# A nanobody against 3-dehydroquinate dehydratase

The nanobody covered a largely hydrophobic surface of bacterial 3-dehydroquinate dehydratase, where two helices lie beside a strand and its flanking loops. Every structure and binding outcome here came from computation, and none from measurement.

Target sequence: MAEIDARLQALGRELDVEVESFQTNHEGEMCERIHQAYADGVDAVLINAGAWTHYSYGIRDALAILPVPIVEIHMSNIHAREPFHHQSVFAEIAKGQICGFGTESYLLGLCAAVAATAQ

Starting nanobody: QVQLVETGGGSVQAGDSLTLSCAASERMDNILYMGWYRQVPGKEREPVAALIRLIGRRNYADSVEGRFTISRDNAKNTMYLRMSSLKPEDTAVYYCAALAEDPRGKFRVYWGQGTQVTVSS

The predicted pose of the binder on its target:
């Protein structure tokens, strides 16, 4: 994550945006961070929710209140393996899903988020 | 639905050059990124070269830097990968990818079907 964060910060400077990162293993903390992002007035969200992608309606509902683009990130191709990995509960609220590019998925996600906020 | 189509793969000797092309079946809008990936059987796809159109930057994997060049034809949304000084370890199926908006305005990654490059010693 430190390497990914550094690369996002560097790309953010090139794109003239500020990037803030947050990581947790606790679903409730993720929901609270999303609520704080709403209160802070962020312009877009990139989220890698891991396994929560397939079942967490709590995170989905938290994301749904954000009035800004949400870009879903996965390092692996979640559509290549087991059937339950094909489903994302975030699909209807996300501006896009980027998967299967390893750490590059984050950089592509930042590009998509910036382009989406310009619309 | 837009499909990406790779061409230019084939079998060559070490030291040779090849140029791969990637074209969309229909015009795509708001393309943010175009890139090349490769895959050896039993391994995950790995990035080879990328053009981040939003900032005009080209990135290359360390293993191909100085030997491969990504470029595009701005008028046709066609991307090229010129591969020179090819080595046996460059043998793989090469895929092109693009990040662009679908008709509903959602950003997606589009993949090609892949083209085989085989480099003999």
């Amino acid at each position: 994550m430190a390497e990914i964060d550094a690369r996002l910060q560097a790309l953010g400077r090139e794109l003239d945006v500020e990037v803030e990162s947050f990581q947790t293993n606790h679903e409730g903390e993720m929901c609270e961070r999303i609520h704080q992002a709403y209160a802070d007035g962020v312009d877009a969200v990139l989220i890698n929710a891991g396994a929560w992608t397939h079942y967490s309606y709590g995170i989905r509902d938290a994301l749904a209140i954000l009035p800004v683009p949400i870009v879903e990130i996965h390092m692996s191709n979640i559509h290549a393996r087991e059937p339950f990995h094909h489903q994302s509960v975030f699909a209807e609220i996300a501006k896009g899903q980027i998967c299967g590019f390893g750490t590059e998925s984050y950089l592509l996600g930042l590009c998509a988020a910036v382009a989406a906020t310009a619309q | 639905q837009v499909q990406l189509v790779e061409t230019g793969g084939g079998s060559v000797q070490a030291g040779d050059s090849l140029t791969l092309s990637c074209a969309a079946s229909e015009r795509m809008d708001n393309i943010l990124y175009m890139g090349w990936y490769r895959q050896v059987p039993g391994k995950e796809r790995e990035p080879v070269a990328a053009l981040i159109r939003l900032i005009g930057r080209r990135n290359y994997a360390d293993s191909v830097e100085g030997r491969f060049t990504i470029s595009r034809d701005n008028a046709k949304n066609t991307m090229y990968l010129r591969m020179s000084s090819l080595k046996p370890e460059d043998t793989a199926v090469y895929y092109c990818a693009a990040l662009a908006e679908d008709p509903r305005g959602k950003f997606r990654v589009y993949w090609g079907q892949g083209t085989q490059v085989t480099v003999s010693s």

Residues are numbered sequentially along each chain, not by an antibody scheme. Each round mutated the nanobody and compared the variant with the parent sequence, the best design up to that point.

## The binding loops across the helices and strand

Round 1 put valine in place of Ala97, which rested on target Phe101, and glutamine in place of Phe107, which paired backbones with target Lys95 and lay against Lys95, Ala112 and Ala115. The pair was predicted to be deleterious. No reliable complex emerged, perhaps because valine crowded its site or glutamine covered the alanines poorly.

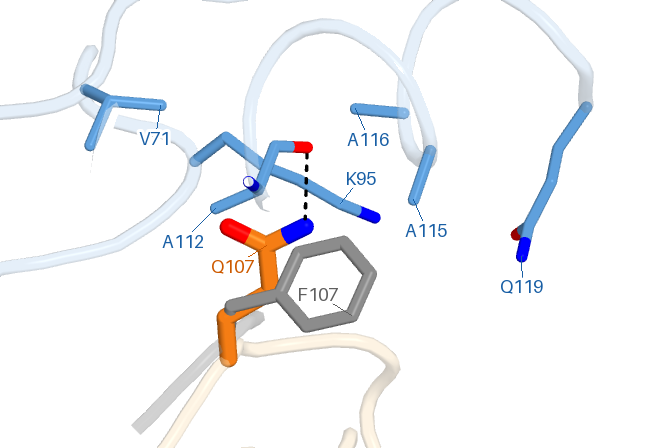
Glutamine (new, orange) in place of Phe107 (old, gray), near target Lys95, Ala112 and Ala115 (blue). In every panel, a dashed line is a polar contact in that particular model; a bond that most other predictions lack is treated as absent in the text.

Round 2 tried tryptophan in place of Leu32 and histidine in place of Phe107, both of which touched target Ala112 and Ala115. This variant underperformed in silico. Its placement was uncertain, and either added bulk or added polarity could have disturbed that nonpolar patch.

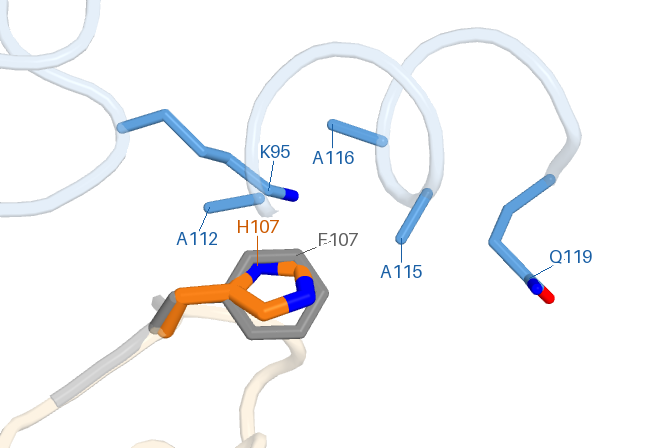
Histidine in place of Phe107, near target Lys95, Ala112 and Ala115.

In round 3, valine replaced Tyr33, which lay on target Leu108, and leucine replaced Glu101, which formed a salt bridge with target Lys95 and a hydrogen bond with Gln119. The predicted effect was deleterious, leaving no trustworthy binding mode. Valine has less reach than tyrosine, and leucine can make neither polar interaction, so either might have been responsible.

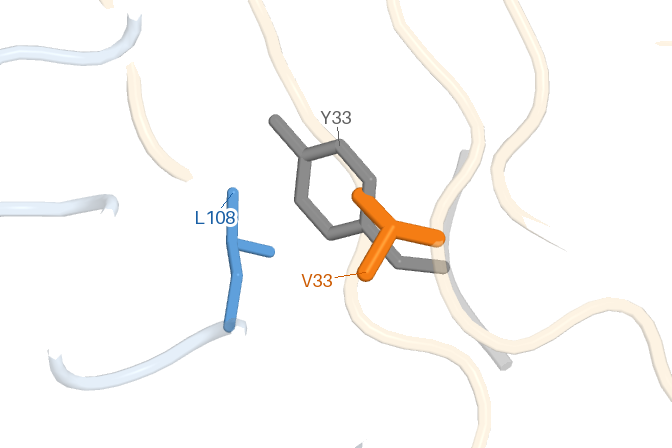
Valine in place of Tyr33, near target Leu108.

Round 4 placed tyrosine at Leu32, over target Ala112 and Ala115, and leucine at Tyr33, beside target Leu108. The variant underperformed in silico and could not be positioned with confidence. Exchanging the aromatic and aliphatic shapes may have spoiled the fit.

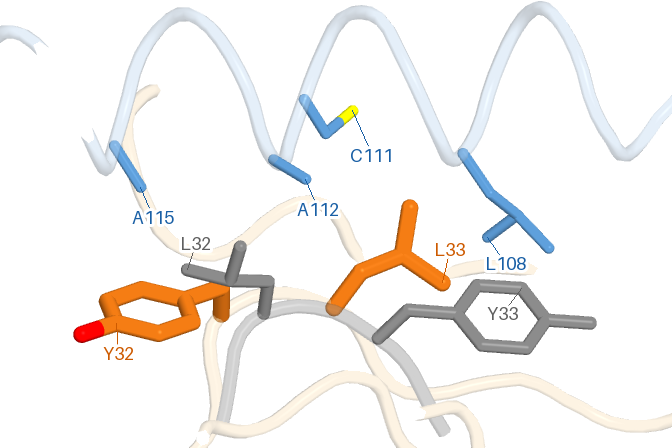
Tyrosine and leucine in place of Leu32 and Tyr33, near target Leu108, Ala112 and Ala115.

Round 5 introduced glutamate in place of Leu54, which nestled among target Leu15, Cys111 and Val114, and phenylalanine in place of Leu99, which met target Ile98 and Leu108. Together they were predicted to be deleterious, with no dependable arrangement of the chains. Burying a charge is costly, though the larger ring could also have interfered.

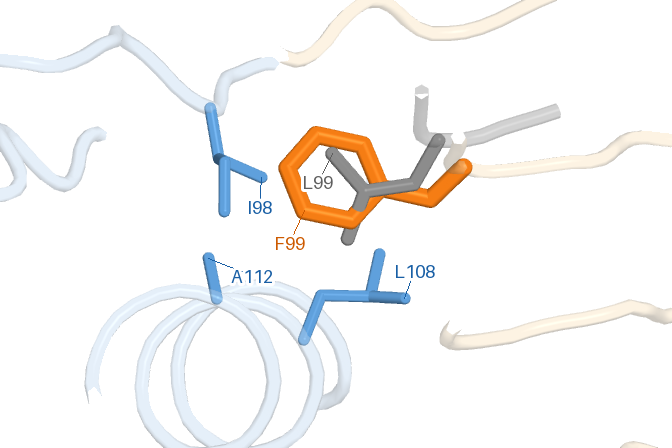
Phenylalanine in place of Leu99, near target Ile98 and Leu108.

Round 6 substituted proline for Arg57, the salt-bridge partner of target Glu14, and valine for Gly105, whose backbone hydrogen-bonded to target Lys95. The result underperformed in silico, so the starting nanobody remained the parent. The complex was poorly defined, possibly because the charge pair was gone or because both replacements restricted the backbone.

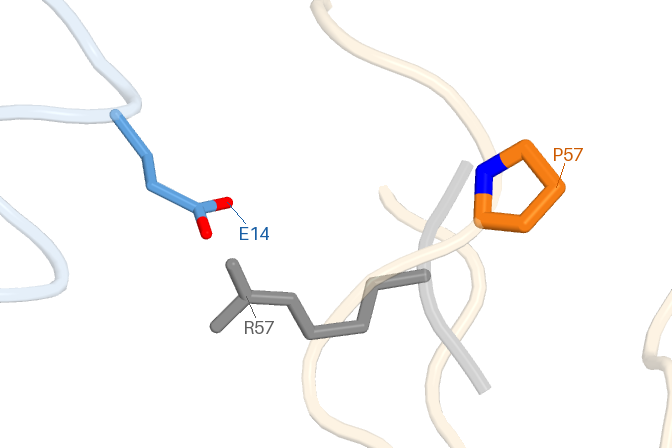
Proline in place of Arg57, near target Glu14.

## CDR3 and the nearby hydrophobic patch

Round 7 put glutamine in place of Glu101, the partner of target Lys95 and Gln119, and threonine in place of Val109, which contacted target Ile98 and Phe101. The pair was predicted to be beneficial and was carried forward. Gln101 gave up the salt bridge but still bonded to Gln119, while Thr109 kept valine's contacts and added a hydrogen bond to the backbone of target Cys99.

Nearby, nanobody Phe107 gained a backbone bond with target Gln97, and nanobody Lys106 reached target Gly96. Gly105 lost its bond, and Ile55 and Arg57 no longer pressed against target Glu14. Closer pairing along the strand plausibly outweighed these losses, although this round could not separate the mutations.

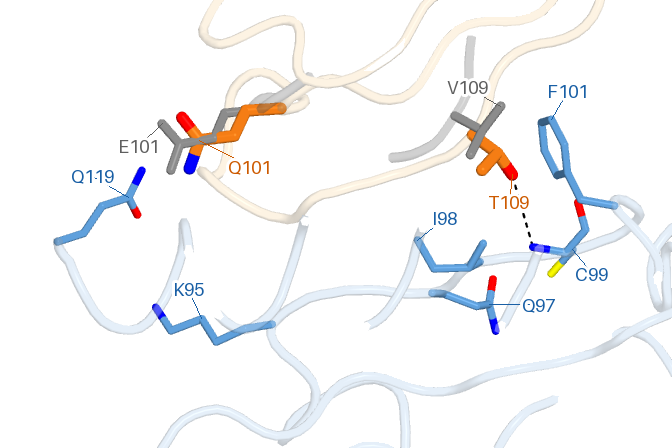
Threonine and glutamine in place of Val109 and Glu101, near target Lys95, Cys99, Phe101 and Gln119.

Round 8 tested phenylalanine in place of Tyr33, the neighbor of target Leu108. The mutation was predicted to be neutral and was not kept. The ring still met Leu108, suggesting that the hydroxyl contributed little.

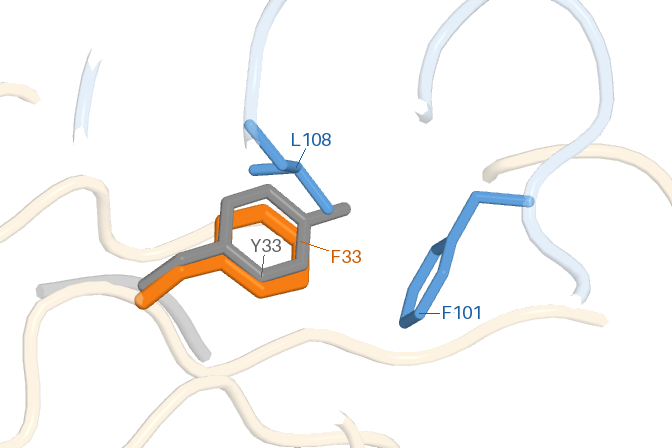
Phenylalanine in place of Tyr33, near target Phe101 and Leu108.

Round 9 put leucine in place of Ile52, which only grazed target Cys111. This variant outperformed the parent sequence in silico and succeeded it. Leu52 brushed target Leu108 as well as Cys111, and nanobody Ile55 regained contact with target Glu14. The different branching may have fitted the helix better, but such light contacts explain little.

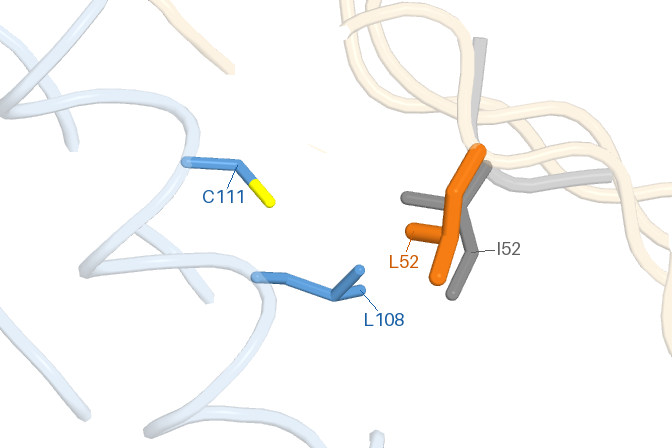
Leucine in place of Ile52, near target Leu108 and Cys111.

## The strand edge and the alanine patch

Round 10 combined tyrosine in place of Phe107, now paired with target Lys95 and Gln97 and covering Ala112, Ala115 and Ala116, with valine in place of Thr109, which engaged target Ile98, Cys99 and Phe101. The combination was predicted to be strongly deleterious. Tyr107 kept its contacts and added a hydrogen bond to target Gln119, but Val109 retained only Ile98, and nanobody Lys106 lost its bond to target Ala91. These losses cast suspicion on the valine.

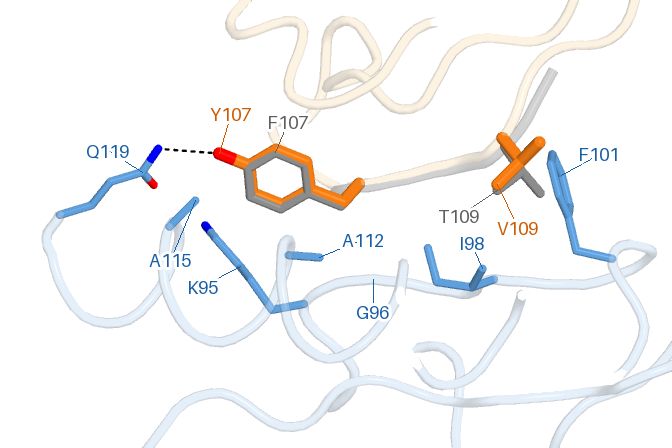
Tyrosine and valine in place of Phe107 and Thr109, near target Ile98, Phe101, Ala115 and Gln119.

In round 11, the sole mutation was tryptophan in place of Leu32, which sat against target Cys111, Ala112 and Ala115. It underperformed badly in silico. No credible complex was found, probably because the indole was too large for a site so close to the helix.

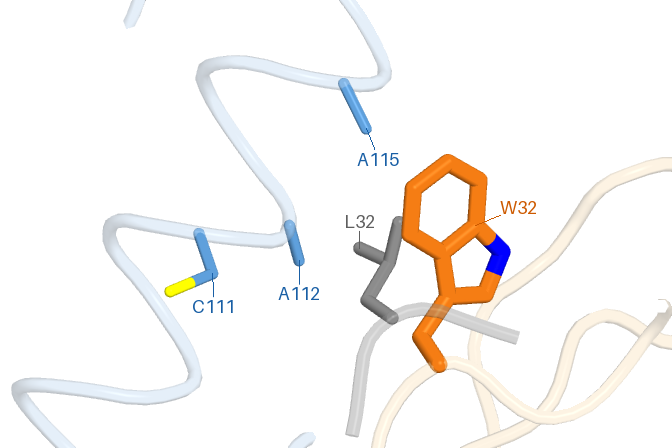
Tryptophan in place of Leu32, near target Cys111, Ala112 and Ala115.

Round 12 put histidine in place of Gln101, bonded to target Gln119, and valine in place of Lys106, which bonded to the backbone of target Ala91 and ran along Ala94, Lys95 and Gly96. A strongly deleterious effect was predicted, and the binding mode became uncertain. Valine lacks lysine's reach and amino group, though histidine may share the blame.

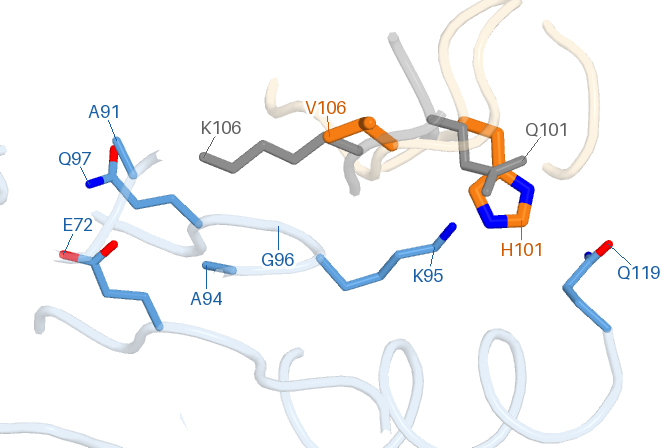
Valine and histidine in place of Lys106 and Gln101, near target Ala91, Lys95 and Gln119.

Round 13 tested valine alone in place of Thr109, which touched target Ile98 and Phe101 and bonded to Cys99. The variant underperformed by a wide margin in silico. The hydrophobic contacts survived, but the hydrogen bond vanished. Since these side chains are nearly the same shape, threonine's hydroxyl was the likely difference.

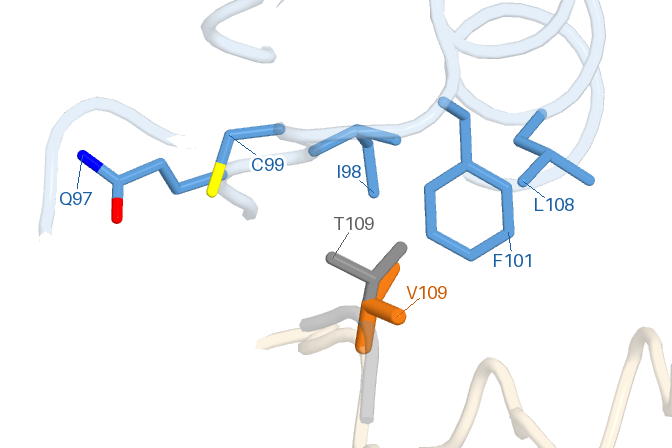
Valine in place of Thr109, near target Ile98, Cys99 and Phe101.

Round 14 tested tyrosine alone in place of Phe107, which spanned the target's strand edge and helical alanines. It was predicted to be neutral, and phenylalanine stayed. The contacts persisted, and a new bond to target Gln119 brought no evident gain, perhaps because water could serve equally well there. This further implicated valine in round 10.

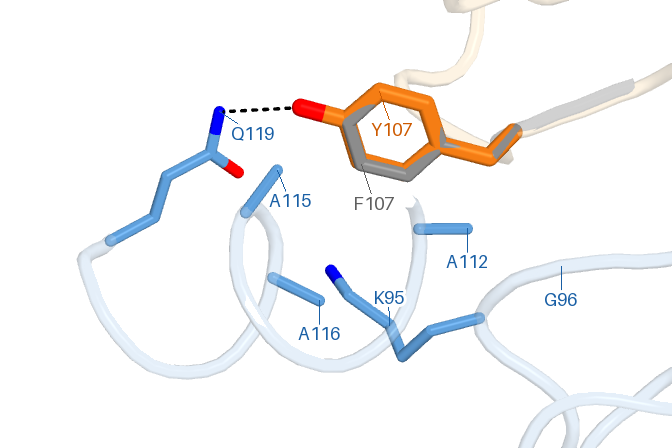
Tyrosine in place of Phe107, near target Lys95, Ala112, Ala115 and Gln119.

## Around target Leu108 and Phe101

Round 15 put phenylalanine in place of Tyr33, on target Leu108, and tyrosine in place of Leu52, in light contact with target Leu108 and Cys111. The variant outperformed in silico, and both mutations entered the parent sequence. Phe33 kept its contact, while Tyr52 settled firmly against Leu108 and Cys111. Tyr52 and framework Tyr37 both gained hydrogen bonds to target Glu104. Because Phe33 had been neutral earlier, Tyr52 probably drove the gain, though it was never tested alone.

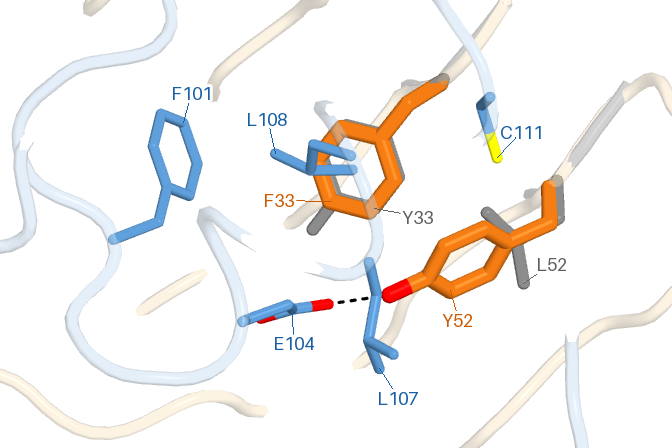
Tyrosine and phenylalanine in place of Leu52 and Tyr33, near target Glu104, Leu108 and Cys111.

Round 16 tried valine in place of Thr109 in this new parent, where threonine still engaged target Ile98, Cys99 and Phe101. The mutation was predicted to be strongly deleterious. The Cys99 bond disappeared again, and nanobody Leu32, Tyr37 and Lys106 lost contact with target Cys111, Glu104 and Ala94, respectively. The hydroxyl may therefore have helped to position the whole interface.

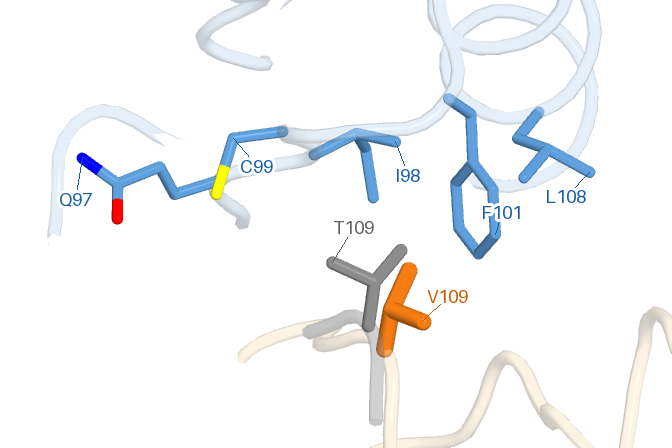
Valine in place of Thr109, near target Ile98, Cys99 and Phe101.

## The interface as a whole

The best design came from round 15 and carried Phe33, Tyr52, Gln101 and Thr109. It far outperformed the starting nanobody in silico, with a confidently modelled interface.

Final nanobody: QVQLVETGGGSVQAGDSLTLSCAASERMDNILFMGWYRQVPGKEREPVAALYRLIGRRNYADSVEGRFTISRDNAKNTMYLRMSSLKPEDTAVYYCAALAQDPRGKFRTYWGQGTQVTVSS

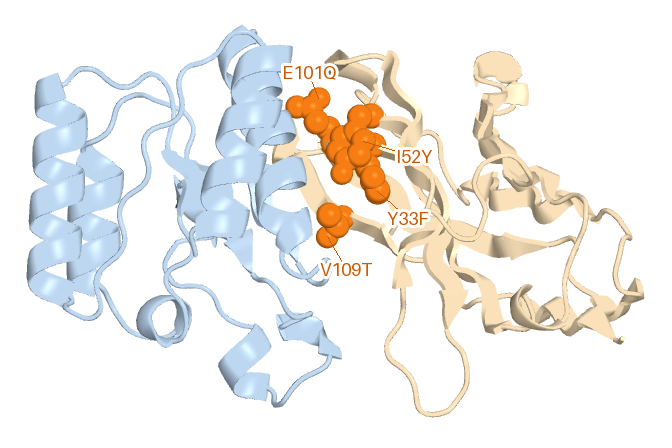
The final complex, with the target pale blue, the nanobody pale orange and side chains that differ from the start as orange spheres.

The predictions favored a hydrophobic core anchored by well-placed hydrogen bonds. The clearest preference was threonine at nanobody position 109, touching target Ile98 and Phe101 while bonding to the Cys99 backbone. At 52, tyrosine appeared best, covering target Leu108 and Cys111 and reaching Glu104. Phenylalanine and tyrosine served about equally at 33, against target Leu108, and at 107, over the helical alanines. Leucine suited position 32.

The favored design also kept Leu54, Ile55 and Leu99 on the target's helices, Tyr37, Ala97 and Trp111 around target Phe101, and Arg57, Gln101 and Lys106 as polar partners, though none was tested singly. The predictions argued most firmly against valine at 109 and tryptophan at 32. Paired mutations gave weaker warnings against a charge at 54, glutamine or histidine at 107, and losing the ring at 33.